Designing an antibody Fv against NAD kinase

The target was NAD kinase from Syntrophomonas wolfei subsp. wolfei: MKIILVNNRFKENTEKKAQEIAGQLSALNVEVIIDNGLDEPYAGTVDFIMVLGGDGTMLRAARRYGQRAIPVLGVNMGTVGFLSNIEINELAEYLPLILREEYSLEARMMLEVAVFQQQSLLTRVFCLNELLLRSNSPRMLSFALEISGQKLEPYRGDGLIVSTTTGSTAYSLSAGGPIADPQLDAFIVTPVASHIINKRPLVVSPEREISLHLLEEREAIIGIDGQIKMDFGAENRVLIKRAPHPLLMVNLKAKPFFTSIDRSLQRQ

The starting heavy and light variable domains were: VH: QVQLVQSGAEVKKPGSSVKVSCKASGGTFSSYAIHWVRQAPGQGLEWMGVIIPILGTADYNQRFKGRVTITADESTSTAYMELSSLRSEDTAVYYCARGHTFKTSSGYFDYWGQGTLVTVSS VL: DIVMTQTPLSLSVTPGQPASISCRSSQSLLRSIGFNYLHWYLQKPGQSPQLLIYLGSNRASGVPDRFSGSGSGTDFTLKISRVEAEDVGVYYCMQALQTPLTFGQGTKLEIK

Co-folded model of the target and the binder:
């Protein structure tokens, strides 16, 4: 059995804890690869991914490994978020179940984001929470949104969020989008400070393609999961689809989304 | 309270096809492997194949030489097994069973359907 | 394919007496992590099979402790310390190391 431990390289205590866990697993004949974010993602075959940290560390793991159909367990090491399943002090209790593969999986939709310059693909990335298009200046953006070739009335404002249901409790929520059940597959399209009064958030079928481009020259940014940013200009467009594979989140301990929602939001 | 409920008994002619359904309730459907096992009258158990709904992958016992197709519909929590080019020796009770894991192997079958009798006769 | 061989194929037991069923695989079912991918099922008359023992020696939920599994690698044993009338049926071992998953021929247990 081979396991990846994902930790946050900027937190010394998480690095020490990852080494302790790796030692425990090695004593049980488990091969361990540590991913602290410094090296390229491990490319070999693995059976399981353990994320040591908060939602931010889970977002990085999802972008690195989410398309590889590997079970991913969130282990909380601090403030409880939306993406952890067990606490670090419970790991010893659940480790036998992990090794026997006695757990269920929950699929979480991801976005596939393709950014173009004119006709050429610049980059393709995957994300768990959202894509943000926003102004990089005091001036508003004027931009076009197309959904499966259907052109909407132009948008004018600070930007737009295209979120998964998992991302509904992230930036989309702060911008006025709805809280969505993460078991649903959907896009949530949330305007950011729209100047056009009738632009409401949209909930869109995951089978749709979403396209964005600027209608006038402005400095803009594409943000991915609040962790990656790219310059975006009038020569660019972005295409957003449901990613080919969902993130496979491990469920060892019941965490009812609706009964915990107020507590989790208070921690943000 | 996981429960697997199969479609009713069928009588088929040689050369035809049969499609047996297996509806899961009381638990997560997509994250567990769904296996199909048959039992001819007075005989033992024979594994036919498996589907993993969350991955959309299936694997088959080559003994059936491509006559078996296993599918799943996540929206209805239902797995299907279709056996084509039926012969009299395909007369059997067909069971669905849930593996404890999402893998095609390493699993034990913790829940079984009630079985579906398929009789192939002219 | 992994061949699973059960002995005996039939067993008559006086109530209260022990019973023992052997299962042998054509290759080792033990993985380096220490698990044997060998499971036992009971099919009572007119019923679907039900899980008894998983990973060689673990009792499934609700299975009485008079049932025990032992063995490793290629040789496995199911024991019933005191046979009761409700234990009547056919016992199957199954390997889950690799596809195709394969069963033993079954052992029919009857009461004398």
């Amino acid at each position: 059995m081979k396991i990846i431990l994902v930790n946050n390289r900027f937190k010394e205590n998480t690095e020490k804890k990852a080494q302790e866990i790796a030692g425990q697993l090695s004593a049980l004949n488990v091969e361990v690869i540590i991913d602290n974010g410094l090296d390229e993602p491990y490319a070999g075959t693995v059976d399981f991914i353990m994320v040591l940290g908060g939602d931010g560390t889970m977002l990085r793991a999802a972008r690195r490994y989410g398309q590889r159909a590997i079970p991913v367990l969130g282990v909380n090491m601090g403030t409880v978020g939306f993406l952890s399943n067990i606490e670090i002090n419970e790991l010893a209790e659940y480790l036998p179940l992990i090794l026997r593969e006695e757990y269920s999986l929950e699929a979480r939709m991801m976005l596939e984001v393709a950014v173009f310059q004119q006709q050429s693909l610049l980059t393709r990335v995957f994300c768990l929470n959202e894509l943000l298009l926003r102004s990089n200046s005091p001036r508003m953006l004027s931009f076009a949104l197309e959904i499966s070739g259907q052109k909407l009335e132009p948008y004018r404002g600070d930007g737009l969020i295209v979120s998964t249901t998992t991302g509904s409790t992230a930036y989309s929520l702060s911008a006025g989008g709805p809280i969505a059940d993460p078991q649903l597959d959907a896009f949530i399209v949330t305007p950011v400070a729209s100047h056009i009064i009738n632009k409401r958030p949209l909930v869109v079928s995951p089978e749709r393609e979403i396209s964005l481009h600027l209608l006038e020259e402005r400095e803009a940014i594409i943000g991915i999961d609040g962790q990656i940013k790219m310059d975006f200009g009038a020569e660019n467009r972005v295409l957003i689809k449901r990613a080919p594979h969902p993130l496979l989140m491990v469920n060892l301990k019941a965490k009812p989304f609706f009964t915990s929602i107020d507590r989790s939001l208070q921690r943000q | 309270q996981v429960q697997l409920v199969q479609s009713g008994a069928e009588v088929k002619k040689p050369g035809s096809s049969v499609k047996v359904s297996c509806k899961a309730s009381g638990g997560t459907f997509s994250s567990y492997a769904i296996h199909w096992v048959r039992q001819a009258p007075g005989q033992g158990l024979e594994w036919m194949g498996v589907i993993i709904p969350i991955l959309g992958t299936a694997d088959y016992n080559q003994r059936f030489k491509g006559r078996v197709t296993i599918t799943a519909d996540e929206s209805t929590s239902t797995a299907y097994m279709e056996l084509s080019s039926l012969r009299s020796e395909d007369t059997a009770v067909y069971y669905c069973a849930r593996g404890h894991t999402f893998k095609t192997s390493s699993g034990y079958f913790d829940y079984w359907g009630q079985g579906t009798l398929v009789t192939v006769s002219s | 394919d992994i061949v699973m061989t059960q002995t005996p194929l039939s067993l008559s037991v006086t109530p209260g007496q022990p019973a023992s069923i052997s299962c042998r695989s054509s290759q080792s079912l033990l993985r380096s992590i220490g698990f044997n991918y060998l499971h036992w099922y009971l099919q009572k008359p007119g019923q679907s099979p039900q899980l008894l023992i998983y990973l060689g020696s673990n009792r499934a939920s609700g299975v009485p402790d008079r049932f025990s599994g032992s063995g490793s690698g290629t040789d496995f044993t199911l024991k019933i310390s005191r046979v009761e009338a409700e234990d009547v049926g056919v016992y199957y071992c199954m390997q889950a190391l690799q596809t195709p998953l394969t069963f033993g021929q079954g052992t029919k247990l009857e009461i004398k």

Residues were numbered sequentially along each chain, without an antibody numbering scheme. Every structure and every effect on binding was computed, and none was measured.

The site centered on target L99 to A107, running from a helix through an acidic loop into a strand. The heavy chain's third binding loop made polar contacts with target D47, E101 and E102, while heavy F102 and I54 covered a largely nonpolar patch of target P71, Y103, L105, A107 and L248. The light chain met target N29, L99 and R100. Each mutant was compared with the parent sequence, meaning the best design up to that point.

The first mutant changed heavy Y to S at position 32, heavy T to N at position 101 and light S to L at position 32. The tyrosine had rested on target S104, the threonine had grazed target E101, and the serine had made a backbone hydrogen bond with target N29. The predicted effect was negative. Heavy N101 hydrogen-bonded to target E101 and light L32 leaned on target N29, but heavy S32 had no steady partner and heavy I54 left target L105 and A107. Lost packing along the strand may have outweighed the gains.

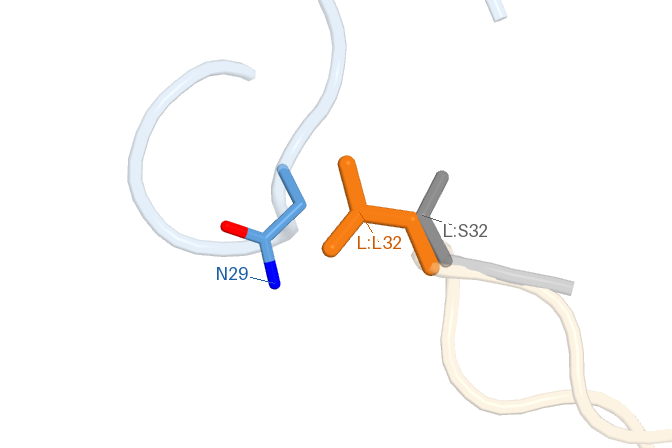
Light S to L at position 32 beside target N29, with the old side chain gray, the new one orange and the target blue. These views use one predicted model apiece and draw its polar contacts as dashes; some don't hold up in repeat predictions, and the text doesn't count them.

The next mutant changed heavy F to Y at position 102, heavy S to H at position 106 and light R to H at position 31. The phenylalanine had covered target P71, Y103 and L105, the serine had hydrogen-bonded to target E101, and the arginine had lacked a steady contact. Predicted affinity was about the same, and the parent sequence stayed. Both heavy replacements reproduced the old contacts and light H31 only brushed target M1, which probably added little.

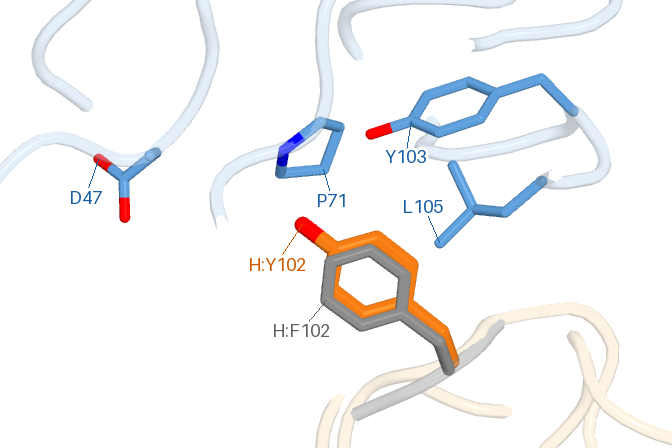
Heavy F to Y at position 102, with target D47, P71, Y103 and L105.

The same residues were then replaced another way: heavy F to W at position 102, heavy S to Q at position 106 and light R to H at position 31. This mutant was strongly disfavored by the calculation. It could not be placed reliably on the target, so its contacts offered no explanation.

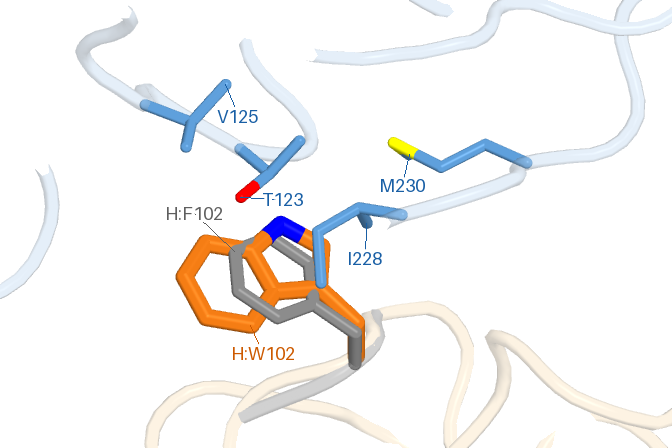
Heavy F to W at position 102, with the old binder overlaid on the new pose near target T123, V125, I228 and M230.

Another mutant combined heavy G to S at position 99, where glycine had made no steady contact, with heavy F to W at position 102, heavy S to H at position 106 and light R to H at position 31. It was predicted to bind more tightly and became the parent sequence. Heavy W102 lay against target P71 and L105, heavy H106 hydrogen-bonded to target E101, and light H31 settled on target M1. The broad tryptophan ring could therefore fit the nonpolar patch in this setting. Heavy S99 found no target partner, but may have helped shape its loop.

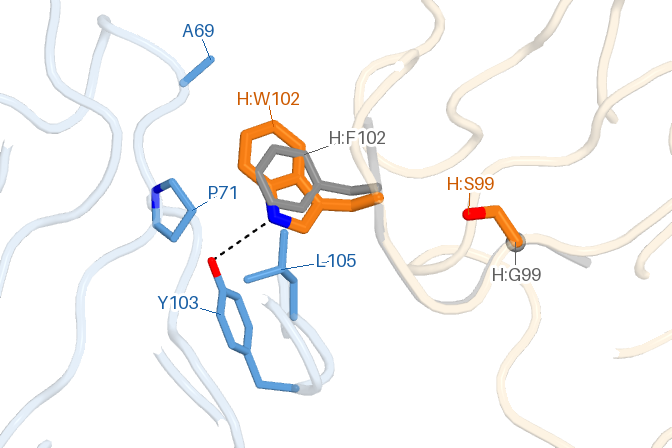
Heavy F to W at position 102 and G to S at position 99, with target A69, P71, Y103 and L105.

Next came heavy T to Y at position 57 and heavy S back to G at position 99, neither old residue having held the target. The predicted effect was slightly negative. Neither new residue engaged the target, and light H31 lost target M1, suggesting an indirect effect.

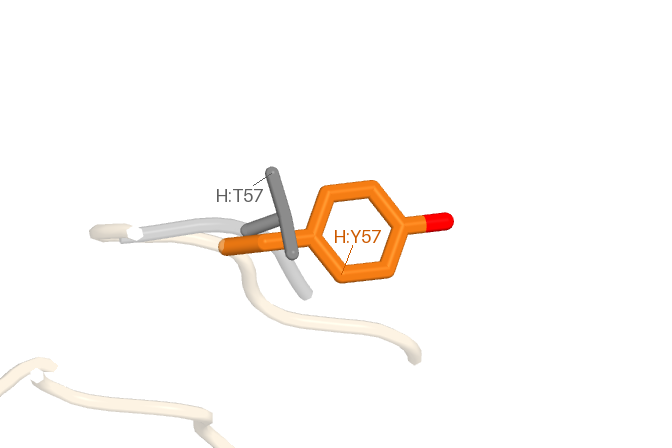
Heavy T to Y at position 57, with no target residue close enough to draw.

Heavy S to G at position 99 was also paired with heavy L to M at position 55, whose leucine had touched target L248. This was expected to reduce affinity slightly. Methionine kept that contact, but light H31 again lost target M1. The shared reversion suggested a modest supporting role for heavy S99, although it was never tested alone.

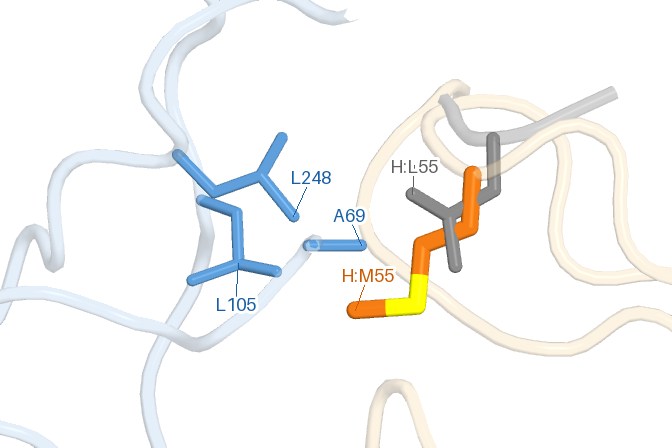
Heavy L to M at position 55, with target A69, L105 and L248.

A light chain mutant changed F to L at position 35 and N to D at position 58. The phenylalanine had lain against target L99 and R100, while the asparagine had no steady partner. It was predicted to bind far more tightly, and both changes were carried forward. Light L35 still touched target R100, and light D58 formed a salt bridge with it. Arginine offers a nonpolar stem and a positive tip, so a carboxylate plausibly completed its surroundings, though the smaller leucine may also have contributed.

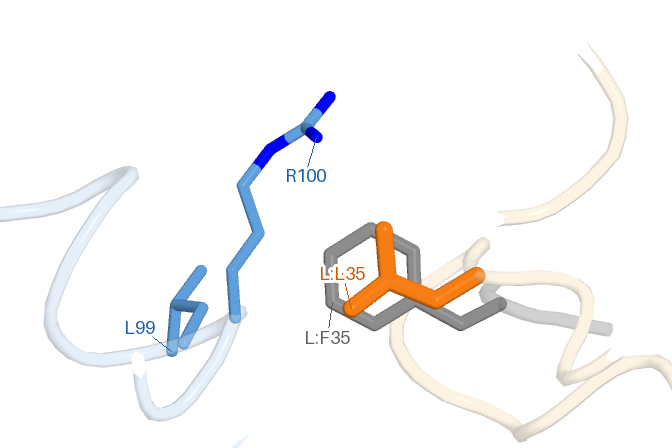
Light F to L at position 35, with target L99 and R100.

Light L to F at position 55 altered another residue that had rested on target R100. Predicted affinity hardly moved, and the change was set aside. The ring kept that contact, while packing gained elsewhere at target L99 and E102 perhaps offset losses at target S104 and L105.

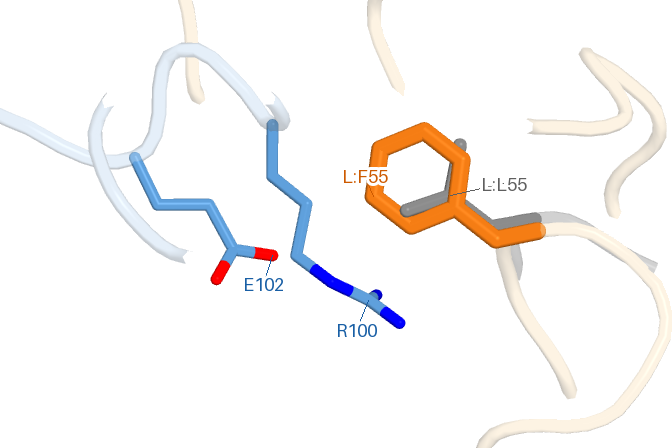
Light L to F at position 55, with target R100 and E102.

Light S to D at position 32 replaced the serine bonded to target N29. The predicted effect was neutral, leaving the parent sequence in place. The hydrogen bond survived, presumably because a backbone interaction need not depend on the serine side chain.

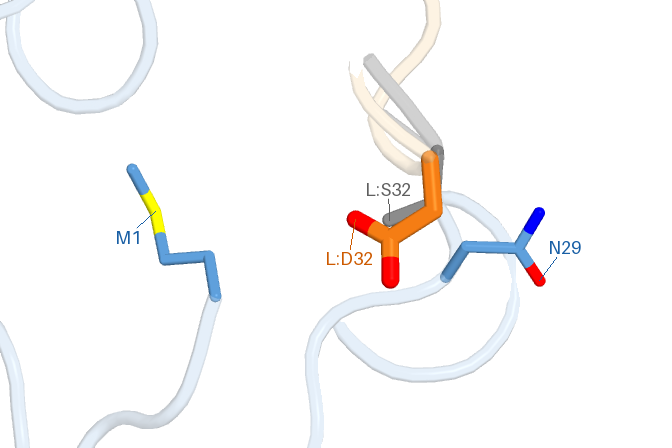
Light S to D at position 32, with target M1 and N29.

Heavy T to S at position 101 trimmed a residue that had only grazed target E101. The calculation showed no real preference, and threonine stayed. Serine made the same marginal contact, so the methyl group seemed unimportant.

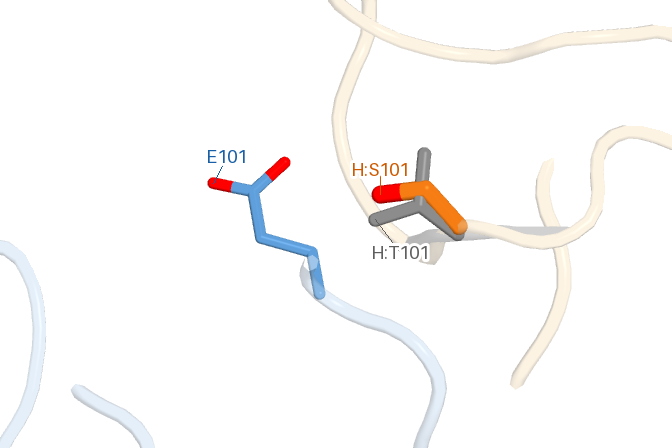
Heavy T to S at position 101, with target E101.

Light S to D at position 32 and light L to F at position 55 were then combined, at the contacts with target N29 and R100. Expected affinity was essentially unchanged, and the pair was not adopted. Both contacts persisted, with no sign that the changes cooperated.

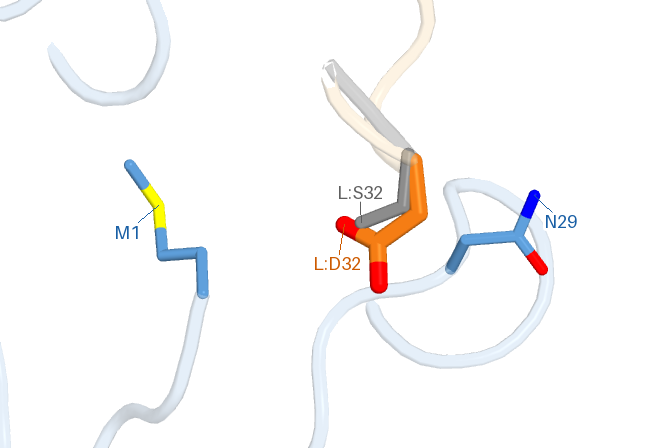
Light S to D at position 32 in the double mutant, with target M1 and N29.

The following mutant changed heavy S to G at position 99, light L to Y at position 35 and light D to N at position 58. The serine had no steady target contact, whereas both light residues had held target R100. It was predicted to bind far more weakly. Light Y35 touched target L99 and R100, but the salt bridge to that arginine vanished, as did one between heavy K103 and target D47. Lost charge pairing was a likely cause, though the bulkier ring and the glycine could have shared the blame.

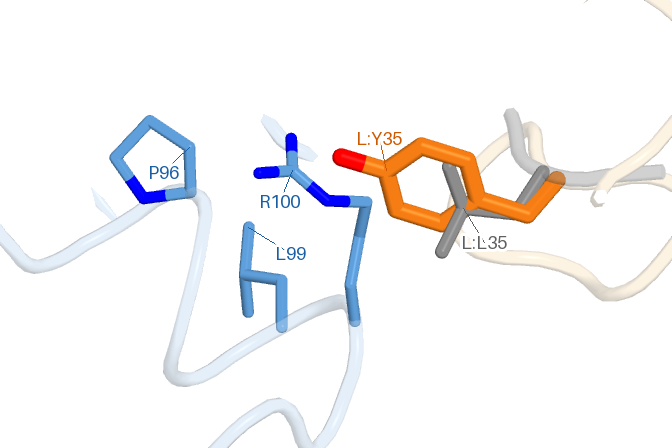
Light L to Y at position 35, with target P96, L99 and R100.

Heavy S to K at position 30, previously without a steady contact, was then joined to light L to F at position 55, beside target R100. The pair was expected to enhance affinity slightly and entered the parent sequence. Heavy K30 skimmed target A107, light F55 stayed on target R100, and packing appeared between heavy L55 and target A69 and between light I33 and target L99. Because light F55 alone had been neutral, the lysine probably mattered, although its faint contact did not explain how.

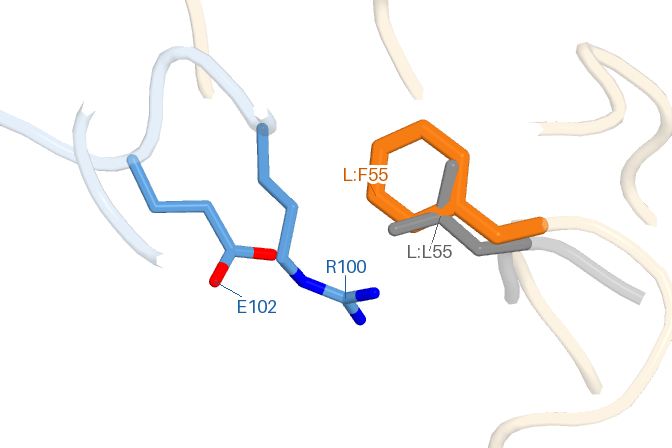
Light L to F at position 55 in this pairing, with target R100 and E102.

Another mutant changed heavy Y to N at position 108 and light I to M at position 33. The tyrosine had hydrogen-bonded to target E102, and the isoleucine had touched target M1 and L99. The predicted effect was strongly negative. Light M33 additionally reached target V30, but heavy N108 lost the target, and the hydrogen bonds from heavy H100 to the target R100 backbone and from light S32 to target N29 disappeared. Asparagine was probably too short to replace tyrosine, though methionine may also have shifted its own loop.

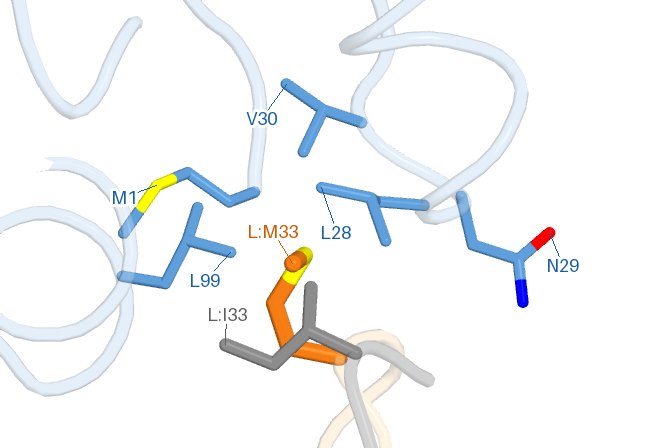
Light I to M at position 33, with target M1, L28, N29, V30 and L99.

The best design overall carried heavy K30, S99, W102 and H106 with light H31, L35, F55 and D58. It had a confidently modelled interface and was predicted to bind far more tightly than the start.

Its sequence was: VH: QVQLVQSGAEVKKPGSSVKVSCKASGGTFKSYAIHWVRQAPGQGLEWMGVIIPILGTADYNQRFKGRVTITADESTSTAYMELSSLRSEDTAVYYCARSHTWKTSHGYFDYWGQGTLVTVSS VL: DIVMTQTPLSLSVTPGQPASISCRSSQSLLHSIGLNYLHWYLQKPGQSPQLLIYFGSDRASGVPDRFSGSGSGTDFTLKISRVEAEDVGVYYCMQALQTPLTFGQGTKLEIK

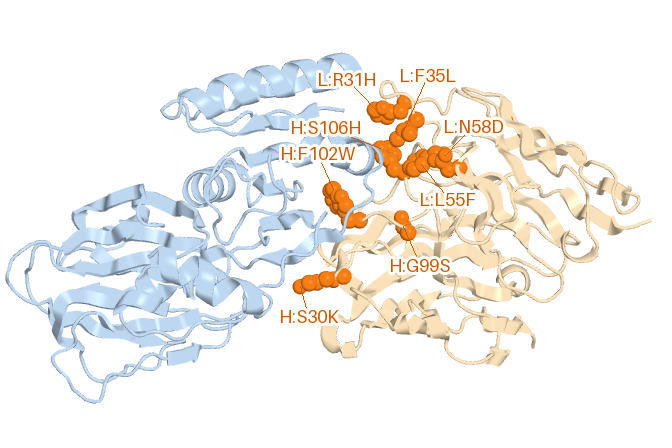
The final complex, with the target pale blue, the binder pale orange and side chains that differed from the start as orange spheres.

Above all, the predictions favored surrounding target R100, with an acid at light 58, leucine at light 35 and leucine or phenylalanine at light 55. At target E101 and E102 they favored hydrogen-bond donors and positive charge, supplied by heavy K103, H106 and Y108, while heavy H100 held the adjacent backbone. The nonpolar patch suited an aromatic ring at heavy 102 and aliphatic side chains at heavy 54 and 55, with heavy Y32 on the strand and heavy S99 apparently giving indirect support. The calculation disfavored mutants that shortened heavy Y32 or Y108, removed the light 58 acid while restoring a ring at light 35, or combined heavy W102 with heavy Q106 and G99, although each warning came from several changes made together.